The target was a bacterial GOLD domain-containing protein.

Target sequence: MLKASYNFKLKKMKKVLLFFVLTSVLSCDIGGDDVVNFTSELMSIESVDIPDEFTFGQTHEITVNYTRPNGCYEFFNFIFQPDGNTRTVAVVDNIFLDEVCTQVPESASVSFNFEVFSTDTYIFQFYQGSDPAGDDIYLIVEVPVVQ

Starting antibody Fv, numbered sequentially along each chain: VH: QVQLVQSGAEVKKPGSSVKVSCKASGGSISDSIISWVRQAPGQGLEWMGWILPARRLRNYAQKFQGRVIITADESSNTAYMELNSLKSEDTAVYYCAKDPDFDPGNADNAFVFAFDIWGQGTMVTVSS VL: DIVLTQTPLSLPVSLGDQASISCRSSQSGHPISNFGFRHWYLQKPGQSPKLLIYKASNRASGVPDRFSGSGSGTDFTLKISRVEAEDLGVYFCSQDYLFLYVTFGAGTKLELK

A model of the two together, with the target as the first chain:
């Protein structure tokens, strides 16, 4: 009881503080309908929720997990690039520029549907950023197909 | 089938503004990217910006930043492009064009900026 | 910004010829970080542009199979296996950058010799 109450109180205090900051930002007109300044960024995928196997002819939901560095980030779209039985997947967020945002990292989960039309094992490459040499880093997941 | 119908031709003086409308039928604009593309006489295509009404997102080509305002009225299913501080080099045909509907939950139907539906074009002439 | 360079700018043909139009993106570096969807349009005189090929190689609805698209890296190509009179006009390639903006090539005029 006391430990749970303490954790709940701390979460409320943090959210109340963020709420006051966000209210101040909103009171400063977060651009209204007239002006939306943003850019785009490829996000580093941290983990995925993907079935151990696909069933031929079925559609499967695949969930991608990543971290938004601050409250200015918003999921926009996937990059989804097929090549044979390989599927390269990346997440694109928009980043709003002329806004004051929370500076608290937030976990994010986004999902897409994948329809299975091959009996061969699929190889998924989930983009995880670049190494210091500038080469892409991937989380590689192989998913076999059953009938 | 979705159709885009634009407002009629306009003749404008330098320094004035123009607002071109683009009314959709046969489908909602709310979950669609609507782009504006212009073409000066004898020239190529020039992308001006886009709007995604349901997400309240818009973006402009840097050349037009500060002069263009792209809006949408979801209740009338109409997108608008307003270009301010007109110059003679703004004389062009202005097109609205539609992407396929935004569905990030479908791996085969991500936004691709493939303009498969175009309006008929609106000639804007800027002359003194 | 990304620049698309189309070649040739003018392509004179006889009916029945094979035609090939190239588009080169100034985009370089990482494959995924420079990723953008590539499309082809045909504009006939007095008409709005018409989508022919989307995502480099997919024919739009109603586009004849004599049109094909391909591409890898910074280069992508539109081919017409047998040019017909209705294929004459100006061809434009396009590409986006991370869904932020769109760039068009300058156009290739396909015309009779």
């Amino acid at each position: 009881m006391l430990k749970a109450s303490y954790n709940f109180k701390l979460k409320k205090m943090k959210k109340v503080l963020l709420f006051f900051v966000l209210t101040s930002v909103l009171s400063c007109d977060i651009g209204g309908d007239d002006v939306v300044n943003f850019t785009s960024e490829l996000m580093s995928i941290e983990s995925v929720d993907i079935p151990d196997e696909f069933t031929f002819g079925q559609t499967h939901e695949i969930t991608v997990n990543y971290t938004r560095p601050n409250g200015c980030y918003e999921f926009f779209n996937f990059i989804f690039q097929p090549d044979g039985n390989t599927r390269t997947v990346a997440v694109v967020d928009n980043i709003f520029l002329d806004e004051v945002c929370t500076q608290v990292p937030e976990s994010a989960s986004v999902s897409f549907n994948f329809e299975v039309f091959s009996t061969d094992t699929y190889i998924f490459q989930f983009y995880q950023g670049s190494d210091p040499a500038g080469d892409d880093i991937y989380l590689i997941v192989e998913v076999p197909v059953v009938q | 089938q979705v159709q885009l119908v634009q407002s009629g031709a306009e003749v404008k003086k330098p320094g004035s503004s123009v607002k071109v409308s683009c009314k959709a039928s046969g489908g909602s604009i709310s979950d669609s990217i609507i782009s504006w593309v212009r073409q000066a006489p004898g020239q190529g295509l020039e992308w001006m910006g886009w709007i995604l009404p349901a997400r309240r997102l818009r973006n402009y080509a840097q050349k037009f930043q500060g002069r263009v305002i792209i809006t949408a009225d979801e209740s009338s299913n109409t997108a608008y492009m307003e270009l301010n501080s007109l110059k003679s080099e703004d004389t062009a045909v202005y097109y609205c064009a539609k992407d396929p509907d935004f569905d990030p939950g479908n791996a085969d139907n991500a936004f691709v900026f493939a303009f498969d539906i175009w309006g008929q074009g609106t000639m804007v002439t800027v002359s003194s | 910004d990304i620049v698309l360079t189309q070649t040739p700018l003018s392509l004179p043909v006889s009916l029945g010829d094979q035609a090939s139009i190239s588009c080169r993106s100034s985009q370089s570096g990482h494959p995924i970080s420079n990723f953008g969807f590539r499309h082809w349009y045909l504009q006939k005189p007095g008409q709005s542009p018409k989508l022919l090929i989307y995502k480099a190689s997919n024919r739009a609805s109603g586009v004849p199979d004599r049109f094909s698209g391909s591409g890898s890296g910074t280069d992508f190509t539109l081919k017409i296996s047998r040019v017909e009179a209705e294929d004459l006009g100006v061809y434009f390639c396009s590409q986006d950058y991370l869904f932020l903006y769109v760039t068009f090539g300058a156009g290739t005029k396909l015309e009779l010799k």

Nothing was measured in the laboratory, and all structures and effects on binding are a model's predictions.

Heavy-chain F102Y ranked level with the starting design, which remained the current lead. Neither phenylalanine nor tyrosine at this CDR-H3 position kept a consistent contact with the target, so the added hydroxyl apparently had no partner. The pose shifted, and light-chain L98 came to rest against target S40.

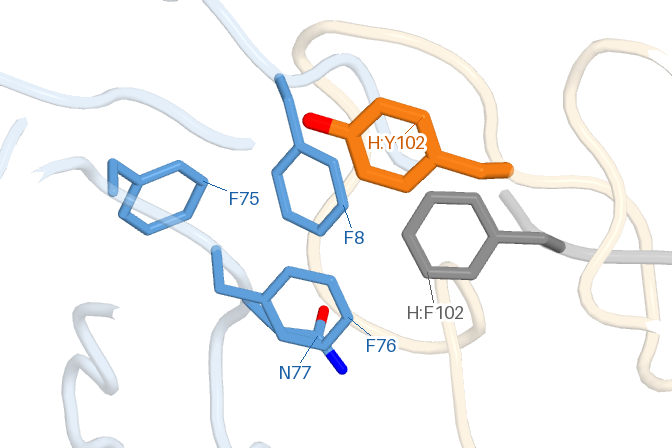
Heavy-chain F102Y, with the old side chain in gray, the new one in orange and target F8, F75, F76 and N77 in blue. Only one of the repeated predictions is pictured each time, with dashes for its possible hydrogen bonds; the text follows the consensus of the predictions, so the two can differ.

Light-chain I32V+F35V+L98I left computed binding about the same. In CDR-L1, I32 had contacted target I79, A90, Y127 and D136, with a backbone hydrogen bond to D136, whereas the smaller valine reached only target L42. Light-chain V35 kept target I79 but lost Q81, and I98 in CDR-L3 retained the backbone bond to target S40. In the altered pose, light-chain F37 met target I79, which may have offset some of the losses.

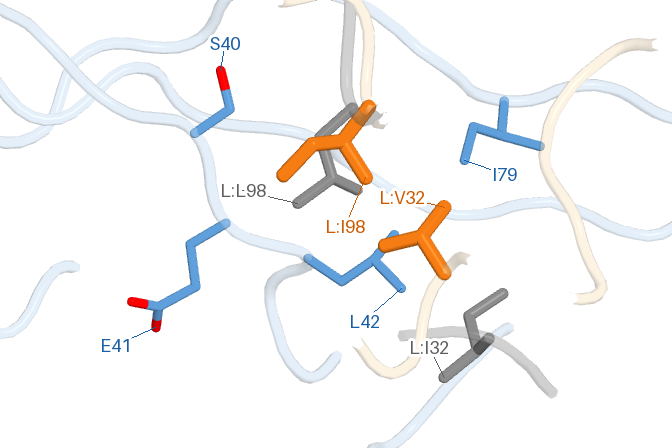
Light-chain I32V and L98I with target S40, E41, L42 and I79, the old binder overlaid on the new pose.

Heavy-chain A107P + light-chain H30K+F99S scored on a par with the current lead. Proline in CDR-H3 stayed against target F80 and F112 but lost the backbone hydrogen bond to N113, possibly because it has no amide hydrogen. Lysine in CDR-L1 gave up the histidine's contacts with target G134, D135 and D136. In CDR-L3, serine kept target F76, lost I79 and V92, and formed a hydrogen bond to N77. The pose moved, and the contacts did not explain why these losses cost so little.

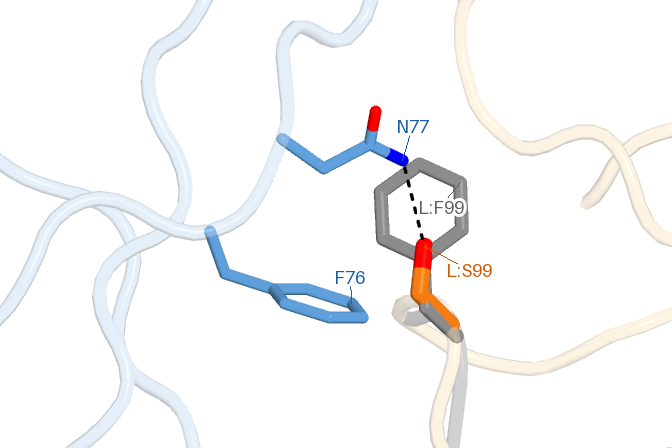
Light-chain F99S with target F76 and N77, the old binder overlaid on the new pose.

Heavy-chain R56Y made no appreciable difference to the ranking. Both side chains at this CDR-H2 position only grazed target V36, which suggested that it was too peripheral for the exchange of a charge for an aromatic ring to matter.

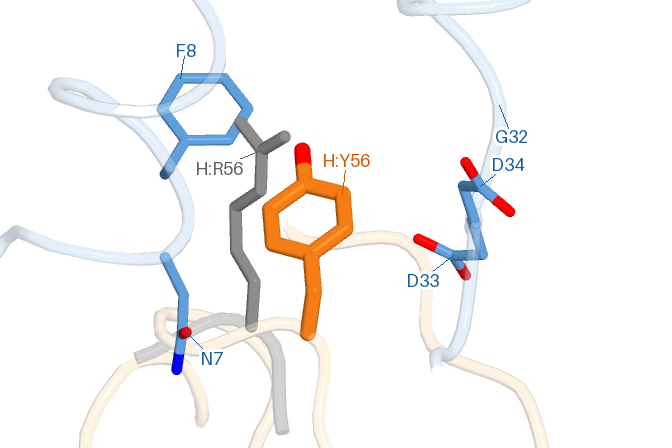
Heavy-chain R56Y with target N7, F8, G32, D33 and D34.

With light-chain L100H, computed binding held steady. The CDR-L3 leucine had lain along target F38, T39 and S40, while histidine lost F38 and hydrogen-bonded to the backbone and side chain of S40. As the pose adjusted, heavy-chain R58 and D108 gained bonds to the target backbone, but light-chain L98 lost its bond to S40 and heavy-chain L52 left target F76. Gains and losses appeared to cancel, and the starting design was kept.

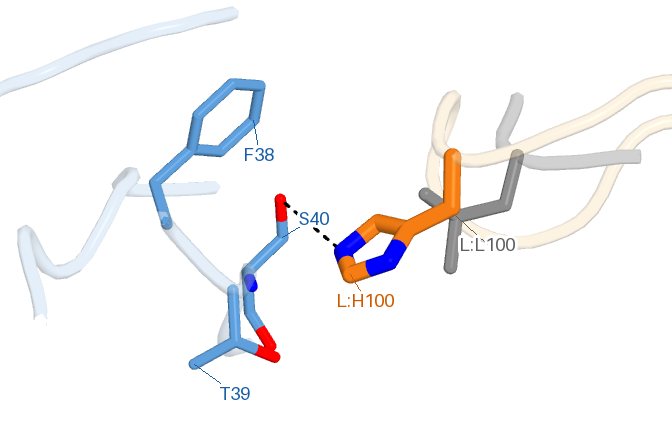
Light-chain L100H with target F38, T39 and S40.

Heavy-chain R58T ranked higher and became the current lead. The CDR-H2 arginine had hydrogen-bonded to the backbone of target D33, whereas threonine only brushed V36 and F38. The gains appeared in CDR-H3, where heavy-chain N106 now bonded to target R87, paired backbone to backbone with E115 and rested on F117. The benefit therefore seemed indirect, with the shorter side chain perhaps allowing the Fv to settle differently.

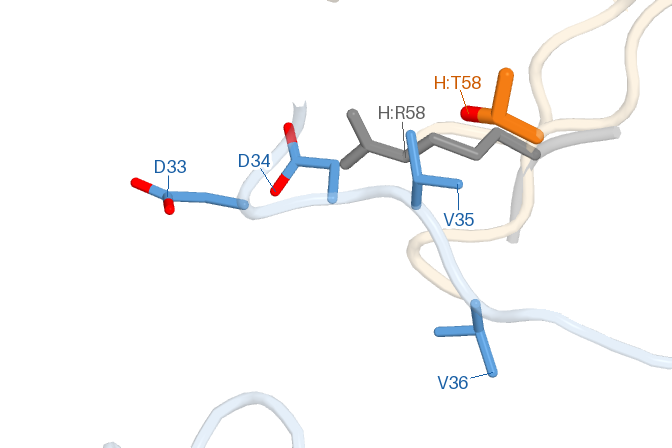
Heavy-chain R58T with target D33, D34, V35 and V36.

Heavy-chain L52F+D108T + light-chain L98I scored below the current lead. Phenylalanine in CDR-H2 made fuller contact with target F76, but threonine in CDR-H3 kept only the backbone-to-backbone part of the aspartate's bonding to target N113. Isoleucine in CDR-L3 lay against target S40, E41 and V92, giving up L42 and the backbone bond to S40. Light-chain I32 also lost its bond to target D136. The lost hydrogen bonds may have outweighed the added packing, although no single mutation could be blamed.

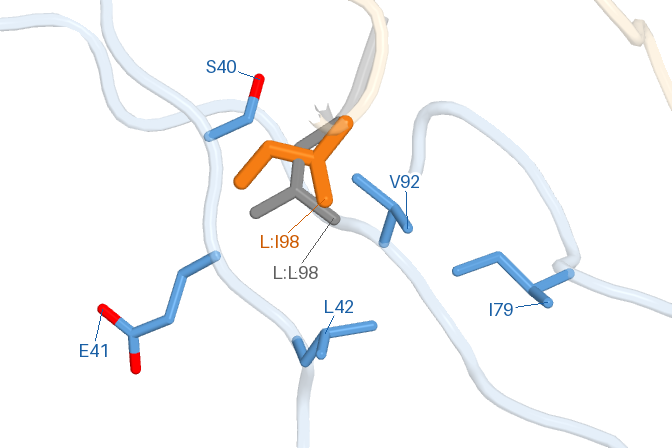
Light-chain L98I with target S40, E41, L42, I79 and V92.

Light-chain F99S, this time alone, was predicted to impair binding. The phenyl ring had spanned target F76, N77, I79 and V92, and serine retained only F76 in a shifted pose. A small polar group probably covered this largely hydrophobic patch poorly. The mutation had been tolerated earlier, but with other mutations, on a different lead and with a hydrogen bond to target N77 that was absent here.

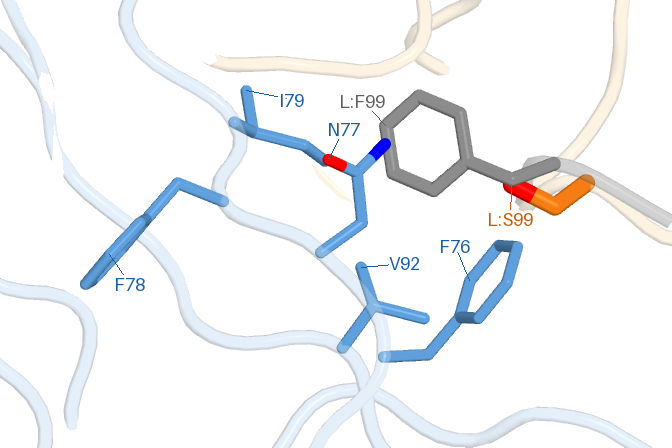
Light-chain F99S with target F76, N77, F78, I79 and V92.

For heavy-chain R55F+N59L+N106S, computed binding went down sharply. In CDR-H2, phenylalanine replaced the arginine's bond to the backbone of target F75 with a glancing contact at K9, while leucine sat more firmly on target F38. In CDR-H3, N106 had engaged target F80, R87, F114, E115 and F117, but serine scarcely reached N113. The pose changed, and other contacts with target F76, F112 and S40 were lost. Disrupting both loops at once plausibly explained the large drop, but their shares could not be separated.

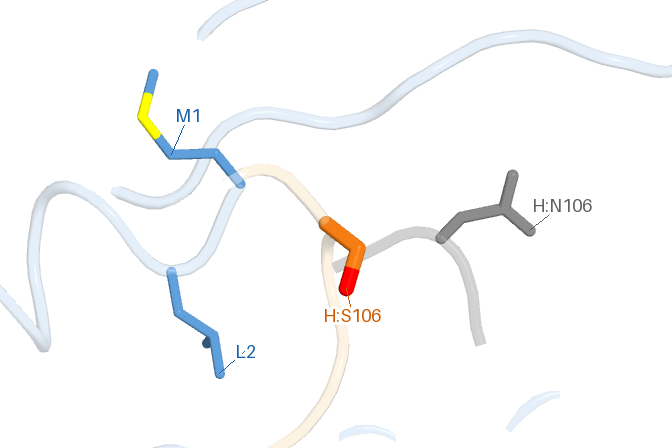
Heavy-chain N106S with target M1 and L2, the old binder overlaid on the new pose.

Heavy-chain A54S+T58R+A107P ranked lower. Position 54 in CDR-H2 had no lasting contact before or after, the restored arginine skimmed target G31, V35, V36 and F38, and proline preserved the alanine's packing against target F80 and F112. With a change of pose, heavy-chain N106 lost target F114 and the bonds to R87 and E115 that had arrived with R58T. This was consistent with the reversion undoing the earlier gain, though the variant did not isolate it.

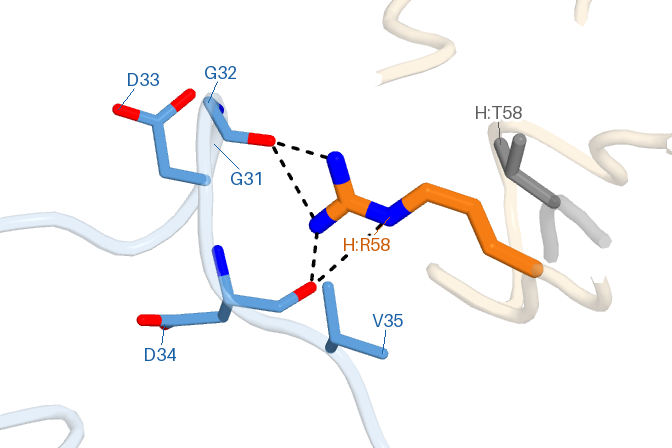
Heavy-chain T58R with target G31, G32, D33, D34 and V35.

Light-chain I32L scored about the same as the current lead and was not retained. Leucine preserved the CDR-L1 contacts with target I79 and Y127 and the backbone bond to D136, while trading packing against D136 for L42. Heavy-chain N106 lost touch with target F117. The two similarly sized aliphatic side chains appeared interchangeable here.

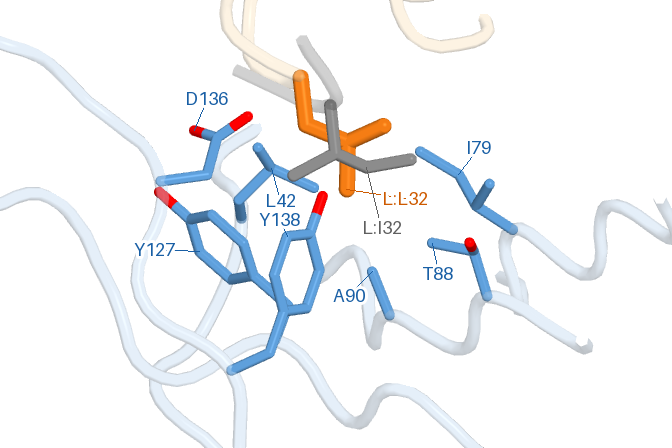
Light-chain I32L with target residues including L42, I79, Y127 and D136.

Light-chain S33I had essentially no predicted effect on binding. The CDR-L1 serine had made only marginal contact with target L42 and D136, and isoleucine found no stable partner, so its added hydrophobic surface probably went unused. A shift in pose brought heavy-chain N109 against target F78 and F112, and light-chain L98 against target E41, without raising the rank.

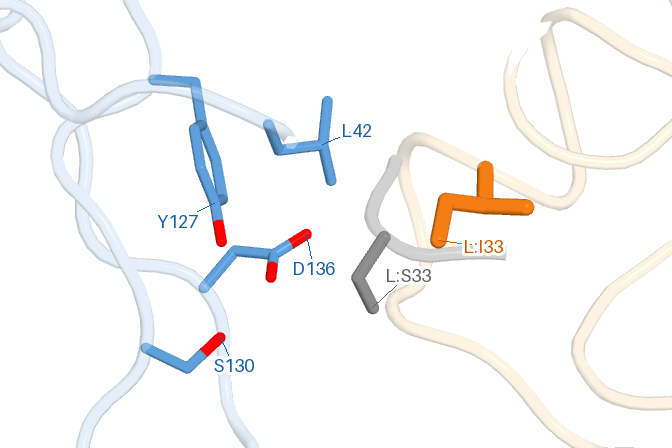
Light-chain S33I with target L42, Y127, S130 and D136.

Light-chain F37Y ranked alongside the current lead and was not carried forward. The CDR-L1 phenylalanine had lightly touched target Q81, and tyrosine formed a hydrogen bond to the backbone of target F80. Heavy-chain N106 meanwhile lost its bond to target R87, which may have cancelled the gain.

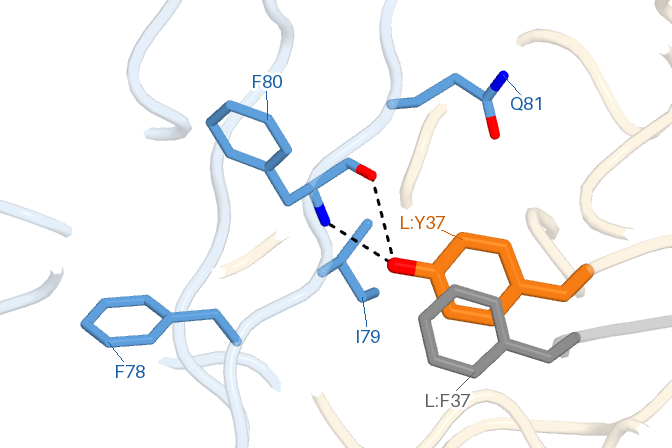
Light-chain F37Y with target F78, I79, F80 and Q81.

Heavy-chain D108N + light-chain H30K+I32L was predicted to improve binding and became the current lead. In CDR-H3, the neutral asparagine bonded to the backbone of target E115, where aspartate had bonded to N113. Light-chain position 30 had no persistent contact with either residue, and L32 lay against target L42 and Y127 while keeping its backbone bond to D136. In the new pose, heavy-chain F102 met target F76 and N77 and heavy-chain P104 met target F75, although heavy-chain N106 lost contacts with target R87, F114 and E115. Removing a negative charge near E115 may have favored this arrangement. I32L alone had been neutral, but D108N and H30K were never tested singly, so the gain could be assigned only to the combination.

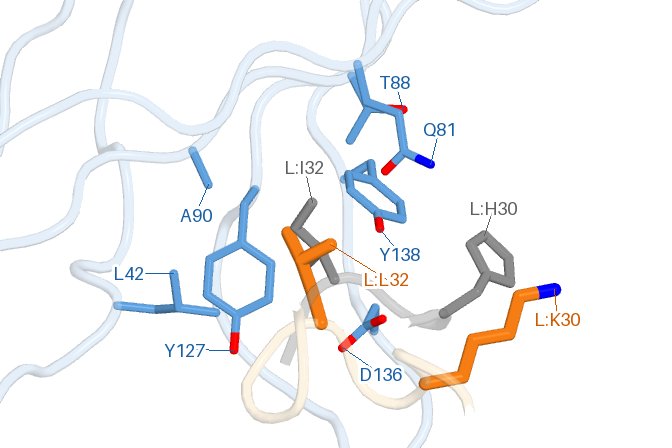
Light-chain I32L and H30K with target residues including L42, Y127, D136 and Y138.

Heavy-chain N108F + light-chain L32G+L100M ranked below the current lead. Phenylalanine reached target F78 and F80 but forfeited the bond to E115. Glycine lost target Y127 and the bond to D136 and kept only a faint contact with L42, while methionine reproduced the leucine's contacts with target F38, T39 and S40. The pose shifted, and heavy-chain F102 and P104 lost their recent contacts. New ones from heavy-chain F111 and light-chain F35 apparently did not compensate for the losses in CDR-H3 and CDR-L1.

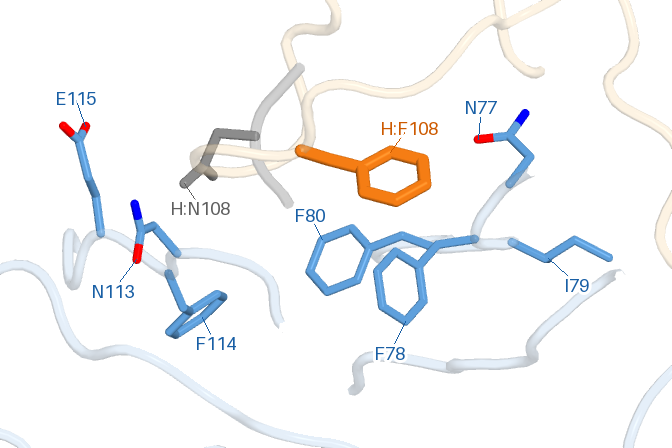
Heavy-chain N108F with target residues including F78, F80, N113 and E115.

Light-chain L98H lowered computed binding. Histidine kept the CDR-L3 backbone bond to target S40 but no longer lay against L42, and a new contact between light-chain L32 and target T88 accompanied a shift in pose. The polar ring was probably a poorer partner than leucine for the aliphatic side chain of target L42.

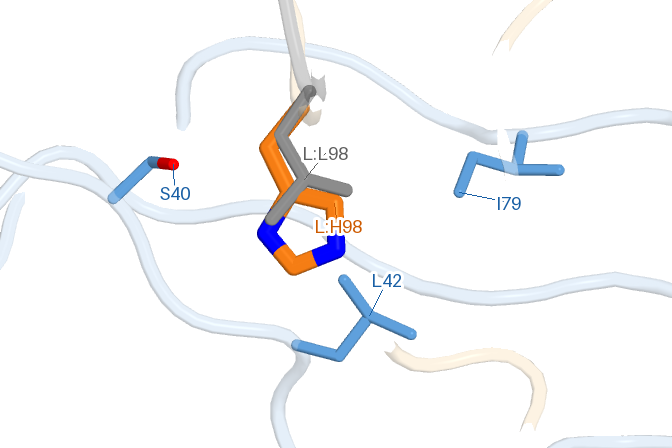
Light-chain L98H with target S40, L42 and I79.

The best design overall carried heavy-chain R58T+D108N and light-chain H30K+I32L. It ranked above the starting design, and its interface was predicted with confidence.

Final sequence: VH: QVQLVQSGAEVKKPGSSVKVSCKASGGSISDSIISWVRQAPGQGLEWMGWILPARRLTNYAQKFQGRVIITADESSNTAYMELNSLKSEDTAVYYCAKDPDFDPGNANNAFVFAFDIWGQGTMVTVSS VL: DIVLTQTPLSLPVSLGDQASISCRSSQSGKPLSNFGFRHWYLQKPGQSPKLLIYKASNRASGVPDRFSGSGSGTDFTLKISRVEAEDLGVYFCSQDYLFLYVTFGAGTKLELK

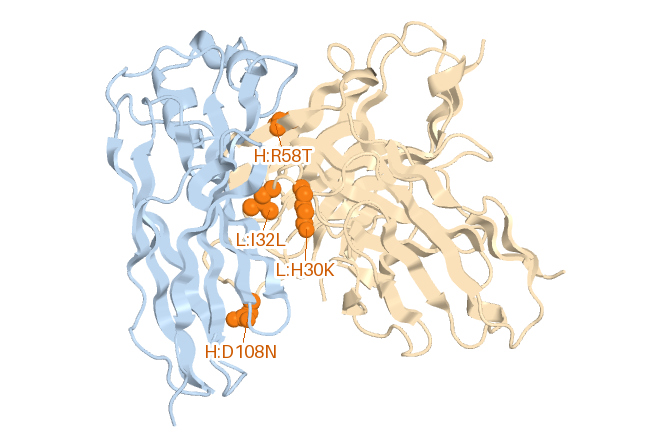
The final complex, with the target in pale blue, the binder in pale orange and the side chains that differ from the start as orange spheres.

Taken together, the predictions favored hydrophobic coverage of the target's strands, supported by hydrogen bonds involving the backbone. In the best design, heavy-chain W50, L52, L57 and F102 gathered around target F76, and light-chain F99 extended from that residue to I79 and V92. Light-chain L98 and L100 covered the stretch from target F38 to L42, and light-chain L32 reached target L42, Y127 and D136. Heavy-chain A107 sat against target F80, F112 and F114, while heavy-chain R55 bonded to the target backbone at F75, G105 and A107 at N113, and N108 at E115.

On the light chain, the preferred residues were an aromatic ring at 99, leucine at 98 and an aliphatic side chain at 32, whereas position 100 tolerated histidine. On the heavy chain, they were threonine over arginine at 58, the only gain traced to a single mutation, and asparagine at 108 in combination with light-chain K30 and L32. The predictions argued against polar replacements at light-chain 98 and 99. With less certainty, because the mutations came in groups, they also argued against glycine at light-chain 32, phenylalanine or threonine at heavy-chain 108, and replacing heavy-chain R55 and N106 together. Extra bulk at peripheral positions, or a hydrogen bond gained while another was lost, brought no predicted advantage.